# Nanobody edits on a cyanobacterial nucleotidyltransferase

The binder covers a largely greasy surface on its target, a nucleotidyltransferase from Cyanobacteriota. An exposed strand edge, the ends of two helices and a short loop meet there, with a few polar and acidic residues at the rim. The binder is a nanobody, a single-domain antibody that makes contact mostly through three loops, CDR1 to CDR3. All structures and binding changes below come from a computational model's predictions; none has been observed in an experiment.

Target sequence: MAATIQKLATAFPLPYEQLVDFCESWEVTELALFGSILRDDFGPESDIDFLVTFAPNSHRSLLDLVKMEQQLENLLCRKVDLITKKSIEQSHNWIRRQAILDTAQVIYAT

Starting nanobody sequence: EVQLVESGGGVVQPGGSLRLSCVASRISISKSPMAWYRQTPGNQRDWLATIFIGGFTFYADSVKGRFTVSRDNAKNTVYLQMNSLRPEDTALYYCRDERRGYWGQGTLVTVSS

A model of the two together, with the target as the first chain:
Amino acid sequence: MAATIQKLATAFPLPYEQLVDFCESWEVTELALFGSILRDDFGPESDIDFLVTFAPNSHRSLLDLVKMEQQLENLLCRKVDLITKKSIEQSHNWIRRQAILDTAQVIYAT
Amino acid sequence: EVQLVESGGGVVQPGGSLRLSCVASRISISKSPMAWYRQTPGNQRDWLATIFIGGFTFYADSVKGRFTVSRDNAKNTVYLQMNSLRPEDTALYYCRDERRGYWGQGTLVTVSS
């Protein structure tokens, strides 16, 4: 018997109290949304894209980022793409870098 | 005691407008996303709109283009401007502090011809 995962009809309302707990546990200093969630083409199958900034002395491995994505996916019942602000700022793909940095909307900050 | 107090509800004709207010006391809303919900009898509360700390706003499809959420942090107040009202907008309207989970008591909006 396959488990049924109830998807959110929209990304909102976000479970903000749990997002705060998540950010505190991982030493996140800023969490922002970007991508289709900010546009009219966001739909039930769209991923939720997050841009994350960590505390200055925090080191996060690729395994940590995968764990963070899994935690957010469980919380939001949606596929999540989690990208660090540092990795976007260092990206050579300037079109993607500009699009993300210019449109991202902060939802949590310390 | 923390309180969120909604006001501005009333009776209005279809196509009319109302502006709701939600005043917070004993907390500052400046660091909280604030949201509006509505409820009809026998149903769960439906999310309508959220305004985040940076001023970014989201709307449910049912109200997009007709309702506008805004905030005035200096007055510790959130607003919902409702335009082009329809009979199906008749409900009890609540504001919510999304960071802390506090609810207001609600203000009734009735849209009838």

Residues are counted sequentially along each chain, not by an antibody scheme. On the target, Phe12, Pro13 and Leu14 form the loop, Tyr16, Glu17, Ile37 and Leu38 lie in helices, and Leu33 and Gln105 to Ala109 lie in strands. Each variant is compared with the current lead, which at first is the starting nanobody.

## Pro33 to Ala and Arg99 to Gly

Pro33 sits in CDR1 and Arg99 in CDR3. The model gives no reliable placement for the starting nanobody, so their old contacts are unknown.

Predicted affinity increases greatly, and both edits enter the current lead. Ala33 now rests against the target's Tyr16, while Gly99 lightly meets Tyr16, Glu17 and Val20. Two small residues may let the loops approach more closely, though the edits' effects cannot be separated.

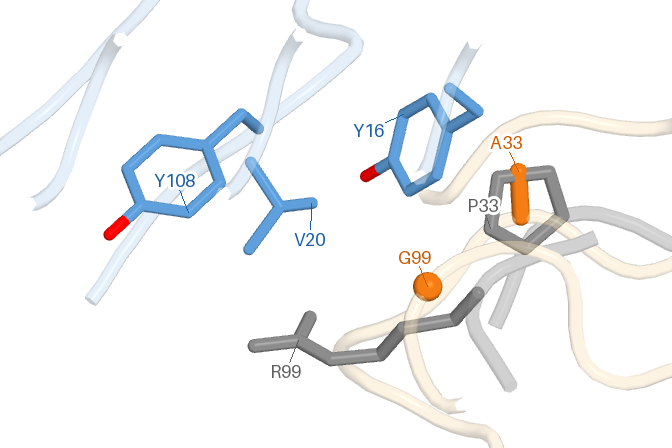
Close-up of Arg99 to Gly and Pro33 to Ala, with old side chains gray, new ones orange, and the target's Tyr16, Val20 and Tyr108 blue. Each close-up shows one of several predicted models, with close polar atoms joined by dashes; the text follows the consensus of the predictions, so the two can differ.

## Phe56 to Val and Phe58 to Ile

Both residues are in CDR2. Phe56 lies against the target's Leu38 and Gln105, and Phe58 against Phe12, Leu33 and Ile37.

Predicted binding is far weaker, and the lead is unchanged. The model no longer places the binder reliably, so no new contacts can be read. Losing two large aromatic side chains at once probably leaves the greasy surface poorly filled.

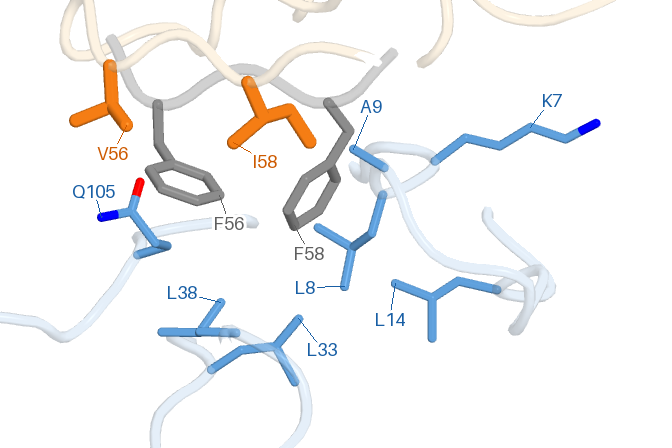
Close-up of Phe58 to Ile and Phe56 to Val, with target residues including Leu14, Leu33, Leu38 and Gln105.

## Phe56 to Asp and Phe58 to Val

The same two CDR2 residues change, Phe56 beside the target's Leu38 and Gln105, and Phe58 beside Phe12, Leu33 and Ile37.

Predicted affinity falls sharply, so the lead stays as it was. Again the pose is unreliable. A likely contributor is the negative charge of Asp56, which would be costly to bury near Leu38, but the pair was tested only together.

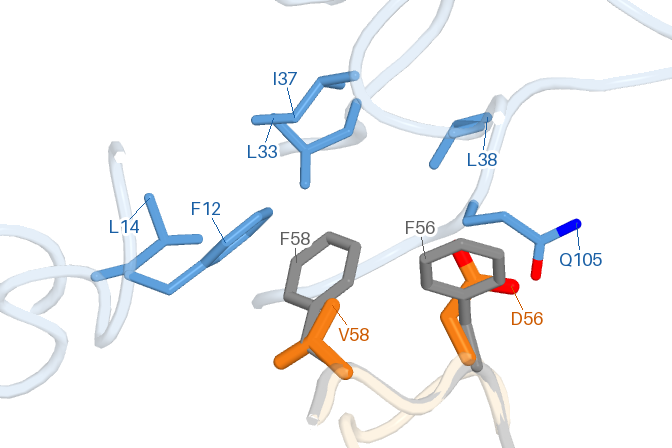
Phe58 to Val and Phe56 to Asp laid onto the earlier design's pose, near the target's Phe12, Leu33, Ile37, Leu38 and Gln105.

## Phe56 to Leu

Here Phe56 changes alone. In the current lead it contacts the target's Leu38 and Gln105.

Predicted binding is stronger, and Leu56 is carried forward. It touches the same two residues, so the contact list does not explain the gain. One possibility is that the smaller side chain stays greasy but fits with less crowding.

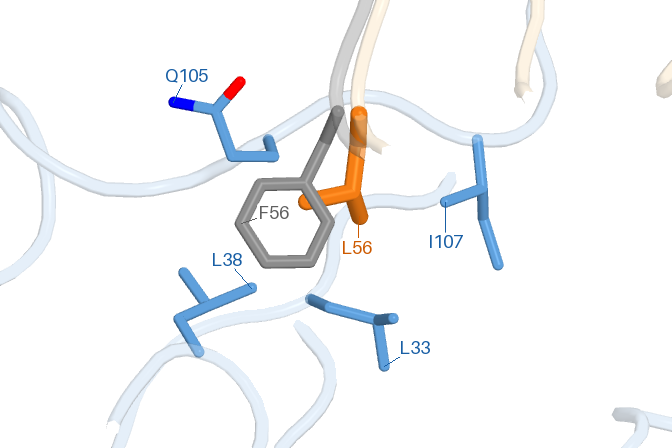
Close-up of Phe56 to Leu, with the target's Leu33, Leu38, Gln105 and Ile107.

## Ser32 to Thr and Phe58 to Val

Ser32, in CDR1, makes slight contact with the target's Tyr16. Phe58, in CDR2, covers Phe12, Leu33 and Ile37.

The model predicts an increase in affinity, and both edits join the lead. Thr32 still only grazes Tyr16. Val58 keeps Phe12 but loses Leu33 and Ile37; elsewhere, the binder's Phe52 gains Phe12 and its Ile53 loses Ala109. The smaller Val58 may make room for Phe52, although the contribution of Thr32 is not isolated.

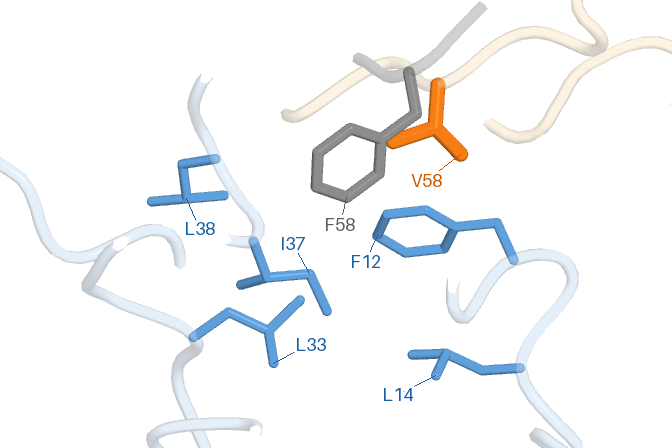
Close-up of Phe58 to Val, with the target's Phe12, Leu14, Leu33, Ile37 and Leu38.

## Ala33 to Gly, Phe52 to Pro and Gly101 to Thr

This variant changes all three CDRs. Ala33 touches the target's Tyr16; Phe52 spans Phe12, Leu14, Tyr16 and Ile107; Gly101, in CDR3, lightly meets Glu17.

Predicted affinity decreases by a large margin, and none of the edits is kept. The pose becomes unreliable. Loss of the broad aromatic side chain at 52 is a plausible cause, but the three edits cannot be told apart.

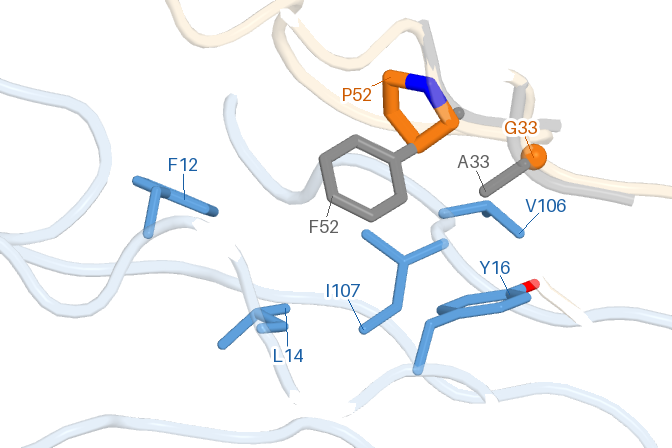
Phe52 to Pro and Ala33 to Gly laid onto the earlier design's pose, near the target's Phe12, Leu14, Tyr16, Val106 and Ile107.

## Ala33 to Ser and Glu98 to Arg

Ala33 rests on the target's Tyr16. Glu98, in CDR3, also lies against Tyr16, and its backbone hydrogen-bonds with the backbone of Glu17.

Predicted binding is much weaker, leaving the lead unchanged, and no trustworthy contacts remain to compare. The larger, oppositely charged Arg98 may disturb the CDR3 contact, but Ser33 could equally contribute.

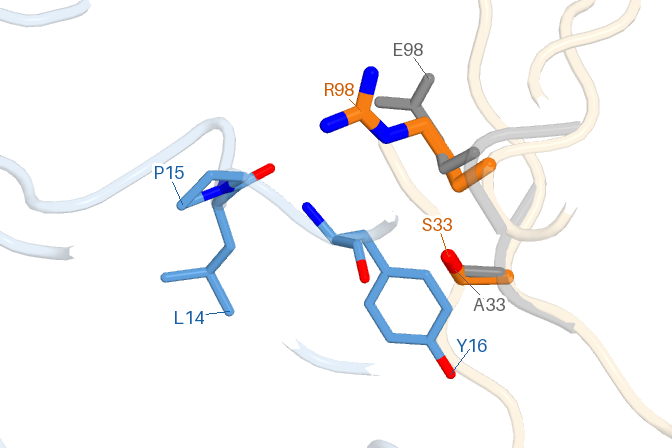
Glu98 to Arg and Ala33 to Ser laid onto the earlier design's pose, near the target's Leu14, Pro15 and Tyr16.

## Phe52 to Tyr, Gly54 to Lys and Val58 to Phe

All three edits fall in CDR2. Phe52 reaches the target's Phe12, Leu14, Tyr16 and Ile107; Gly54 shares a backbone-to-backbone hydrogen bond with Val106; Val58 touches Phe12.

Predicted affinity rises, and all three edits are carried forward. Tyr52 keeps Tyr16 and Ile107, Lys54 lies along Val106, and Phe58 covers Phe12, Leu33 and Ile37. The binder's Ile53 also gains Val106 and Ala109. Broader greasy contact probably helps, with the credit shared among the edits.

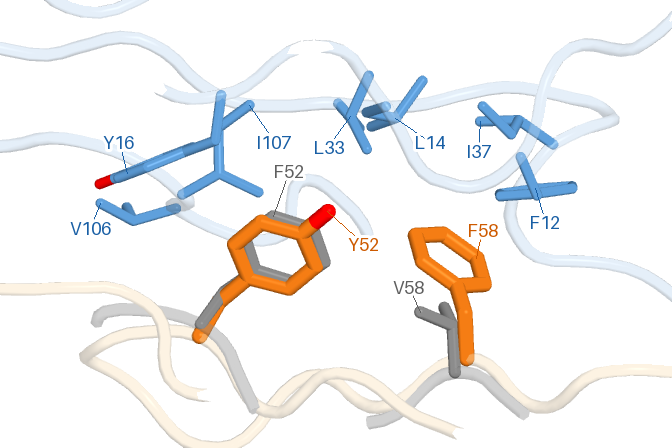
Close-up of Phe52 to Tyr and Val58 to Phe, with target residues including Phe12, Tyr16, Leu33, Ile37 and Ile107.

## Tyr52 to Phe and Lys54 to Gly

Tyr52 contacts the target's Tyr16 and Ile107, and Lys54 lies along Val106.

Predicted binding is weaker, so Tyr52 and Lys54 stay. Phe52 meets Leu14 as well as Tyr16 and Ile107, but Gly54 only skims Val106. Gly has no side chain with which to cover Val106, which may account for part of the loss; the role of the Tyr52 hydroxyl remains unresolved.

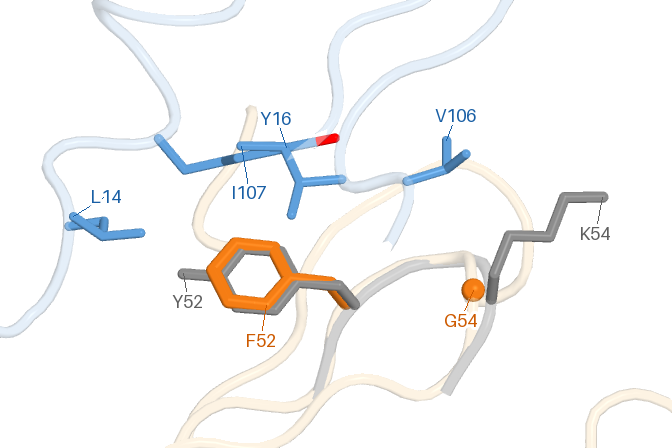
Close-up of Tyr52 to Phe and Lys54 to Gly, with the target's Leu14, Tyr16, Val106 and Ile107.

## Tyr52 to Phe, Leu56 to Ser and Phe58 to Pro

Tyr52 touches the target's Tyr16 and Ile107, Leu56 touches Leu38 and Gln105, and Phe58 covers Phe12, Leu33 and Ile37.

A large drop in affinity is predicted, and the lead is retained. The binder settles elsewhere: Phe52 meets Asp21, Phe22, Ser25 and Gln71, Ser56 hydrogen-bonds to Asp21 through both backbone and side chain, and Pro58 meets Gln71 and Asn74. Polar Ser56 and compact Pro58 probably suit the original greasy surface poorly.

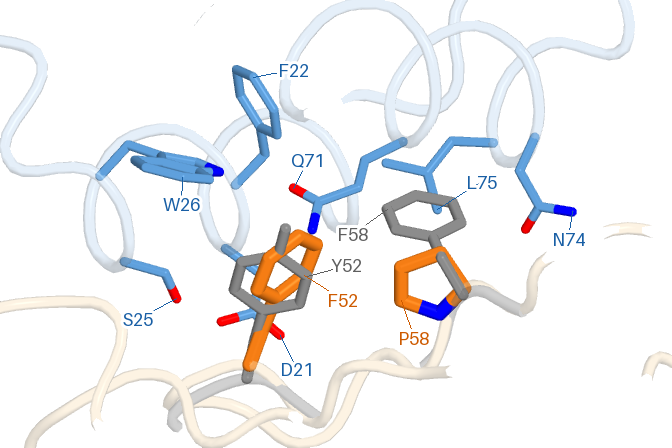
Tyr52 to Phe and Phe58 to Pro, with the old binder laid onto the new pose, near target residues including Asp21, Phe22, Gln71 and Asn74.

## Phe58 to Tyr

Phe58 alone changes, from its place against the target's Phe12, Leu33 and Ile37.

Predicted affinity decreases, and Phe58 is kept. Tyr58 still touches Phe12 and Ile37, and its side chain gains a hydrogen bond to the backbone of Ile37, but contact with Leu33 is lost. The added polar hydroxyl may cost more in this greasy setting than the new bond returns.

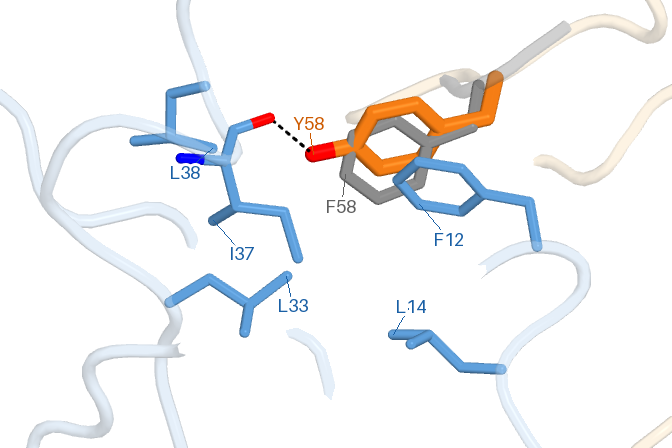
Close-up of Phe58 to Tyr, with the target's Phe12, Leu14, Leu33, Ile37 and Leu38.

## Phe58 to Ile and Glu98 to Lys

Phe58 covers the target's Phe12, Leu33 and Ile37. Glu98 lies on Tyr16 and pairs backbone to backbone with Glu17.

Predicted binding is far weaker; neither edit is adopted. With the pose unreliable, the contacts cannot apportion the loss. Ile58 lacks the aromatic ring, and Lys98 reverses a charge, so either change may contribute.

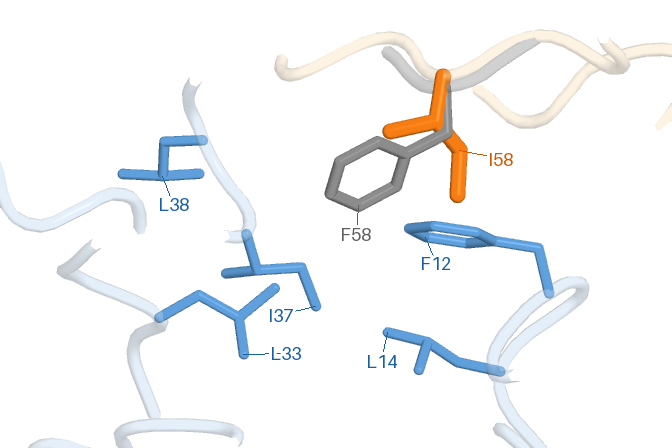
Phe58 to Ile laid onto the earlier design's pose, near the target's Phe12, Leu14, Leu33, Ile37 and Leu38.

## Phe58 to Asp and Glu98 to Trp

The same two positions change: Phe58 on the target's Phe12, Leu33 and Ile37, and Glu98 on Tyr16 with its backbone bond to Glu17.

The predicted loss of affinity is large, and the lead stands. No dependable pose emerges. Asp58 would place a charge among greasy residues, a likely penalty, while the effect of bulky Trp98 remains unseparated.

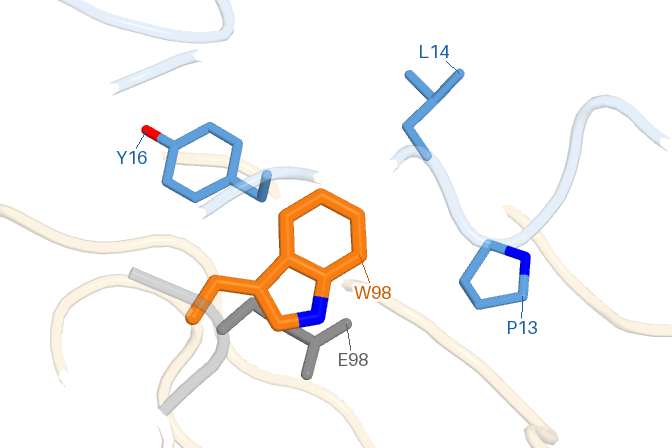
Glu98 to Trp laid onto the earlier design's pose, near the target's Pro13, Leu14 and Tyr16.

## Leu56 to Phe

Leu56, in CDR2, contacts the target's Leu38 and Gln105.

Predicted affinity falls steeply, and Leu56 remains. Phe56 keeps both contacts, while the binder's Tyr52 gains Leu14, Phe58 gains Ala11 and Asp61 gains Thr10. These additions do not explain the loss; crowding by the larger ring is a possible reason.

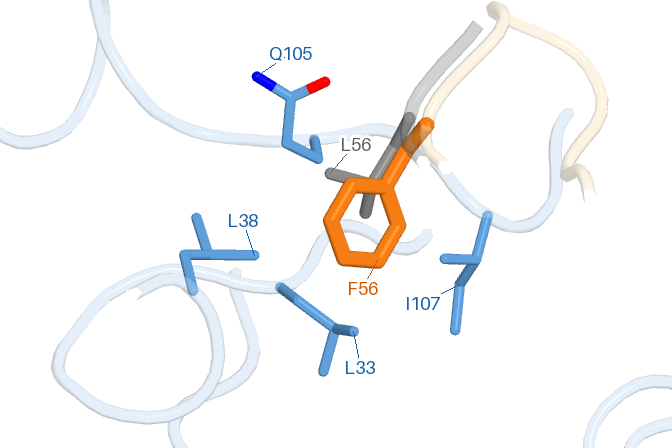
Close-up of Leu56 to Phe, with the target's Leu33, Leu38, Gln105 and Ile107.

## Phe58 to Met

Phe58 lies against the target's Phe12, Leu33 and Ile37.

Predicted binding is weaker, and the edit is set aside. Met58 retains only Ile37, although the binder's Tyr52 gains Leu14. Met is greasy but has no aromatic ring, and probably covers this patch less fully.

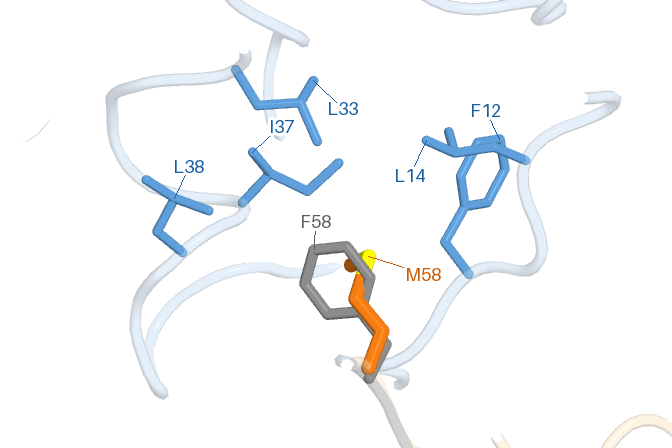
Close-up of Phe58 to Met, with the target's Phe12, Leu14, Leu33, Ile37 and Leu38.

## Phe58 to Ile and Gly99 to Phe

Phe58 covers the target's Phe12, Leu33 and Ile37; Gly99 lightly meets Tyr16 and Glu17.

Predicted affinity drops greatly, so both original residues stay. The binder moves to another site, where Ile58 meets Phe22, Gln71, Asn74 and Leu75, and Phe99 meets Ser25, Trp26 and Arg60. The bulk of Phe99 may hinder the original close approach, but Ile58 changes at the same time.

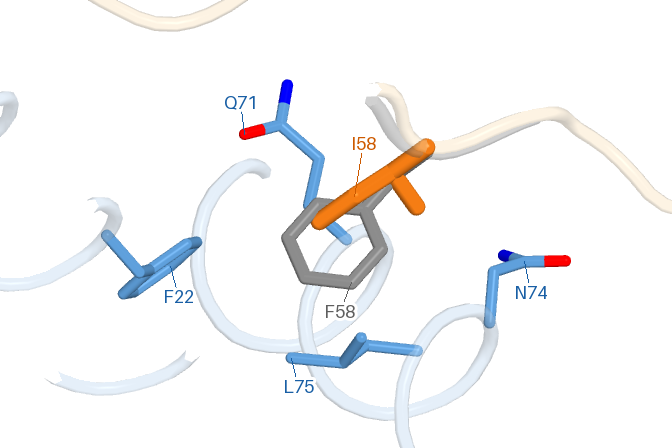
Phe58 to Ile, with the old binder laid onto the new pose, near the target's Phe22, Gln71, Asn74 and Leu75.

## Lys54 to Phe and Gly101 to His

Lys54 lies along the target's Val106, and Gly101 lightly meets Glu17.

Predicted binding is much weaker, and the lead does not change. The pose is unreliable, so the contacts give no direct explanation. Both new side chains are bulky and may crowd the interface, but their effects are not separated.

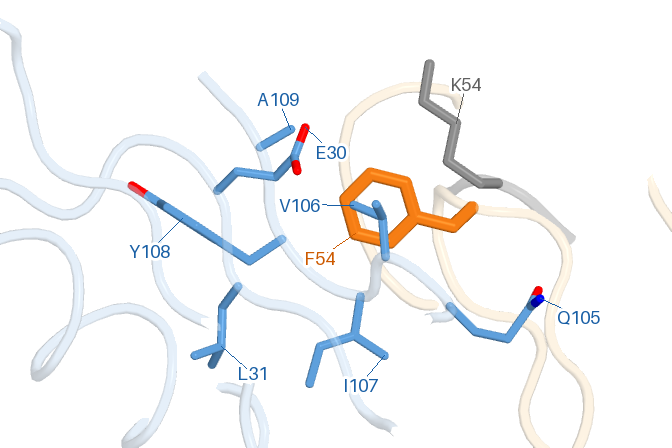
Lys54 to Phe laid onto the earlier design's pose, near target residues including Leu31, Gln105, Val106 and Tyr108.

## Phe58 to Ser

Phe58 covers the target's Phe12, Leu33 and Ile37.

Predicted affinity decreases, and Phe58 is retained. Ser58 instead meets Leu8, while the binder's Trp47 gains Ala11, Tyr52 gains Leu14 and Leu56 gains Gln6. A small polar side chain probably cannot replace the greasy cover that Phe provides.

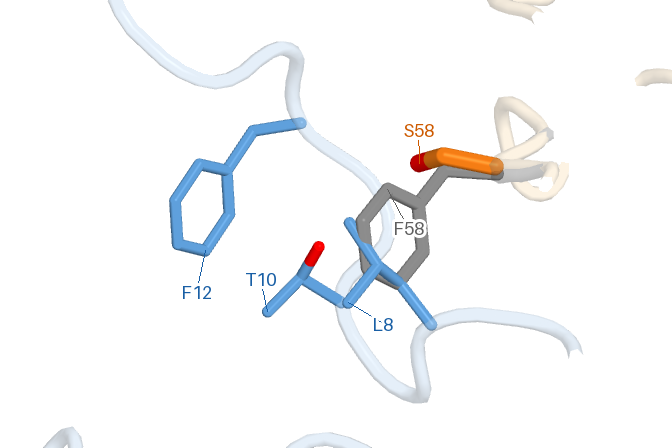
Phe58 to Ser, with the old binder laid onto the new pose, near the target's Leu8, Thr10 and Phe12.

## The best design

The overall best is the variant that introduced Tyr52, Lys54 and Phe58 together, on top of Thr32, Ala33, Leu56 and Gly99. Its predicted binding is far stronger than that of the starting nanobody, with a confidently modelled interface.

Best nanobody sequence: EVQLVESGGGVVQPGGSLRLSCVASRISISKTAMAWYRQTPGNQRDWLATIYIKGLTFYADSVKGRFTVSRDNAKNTVYLQMNSLRPEDTALYYCRDEGRGYWGQGTLVTVSS

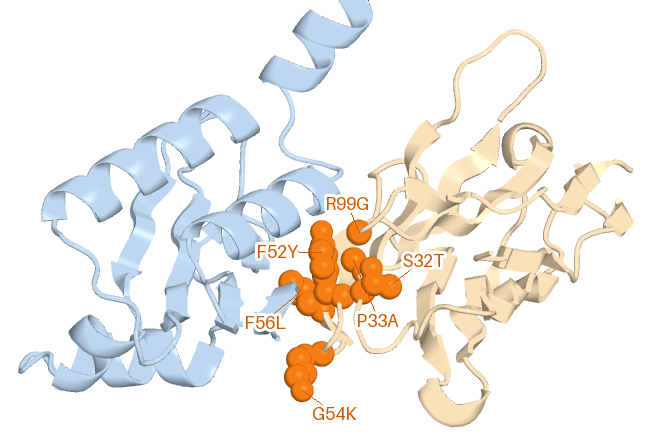
The whole complex, with the target pale blue, the binder pale orange, and side chains that differ from the start shown as orange spheres.

## What this target wants from a binder

The predictions favor a greasy CDR2 surface supported by compact neighboring loops. At 58, Phe spans the target's Phe12, Leu33 and Ile37; Tyr, Met and Ser each weaken predicted binding when tested alone in the best design. Val58 did appear in an improved variant, but alongside Thr32 and with a different residue at 52, so the preference for Phe depends on its surroundings.

At 56, the clearest preference is for Leu over Phe, supported by single edits in both directions. It calls for a medium-sized greasy side chain beside Leu38 and Gln105. Tyr52 and Lys54 are favored as a pair, facing Tyr16, Ile107 and Val106, but their separate contributions are unknown. Ile53, along the Val106 to Ala109 strand, and the framework's Trp47, against Phe12 and Pro13, complete the greasy contact; neither was varied.

Near Tyr16 and Glu17, keeping Ala33, Glu98, Gly99 and Gly101 is the cautious choice. Every replacement tried at these positions in a lead with a reliable pose accompanied a large predicted loss, but always with other edits. The predictions advise most caution about charge or small polar groups in the greasy CDR2 contacts, extra bulk at 56, and several simultaneous changes to the contacting loops.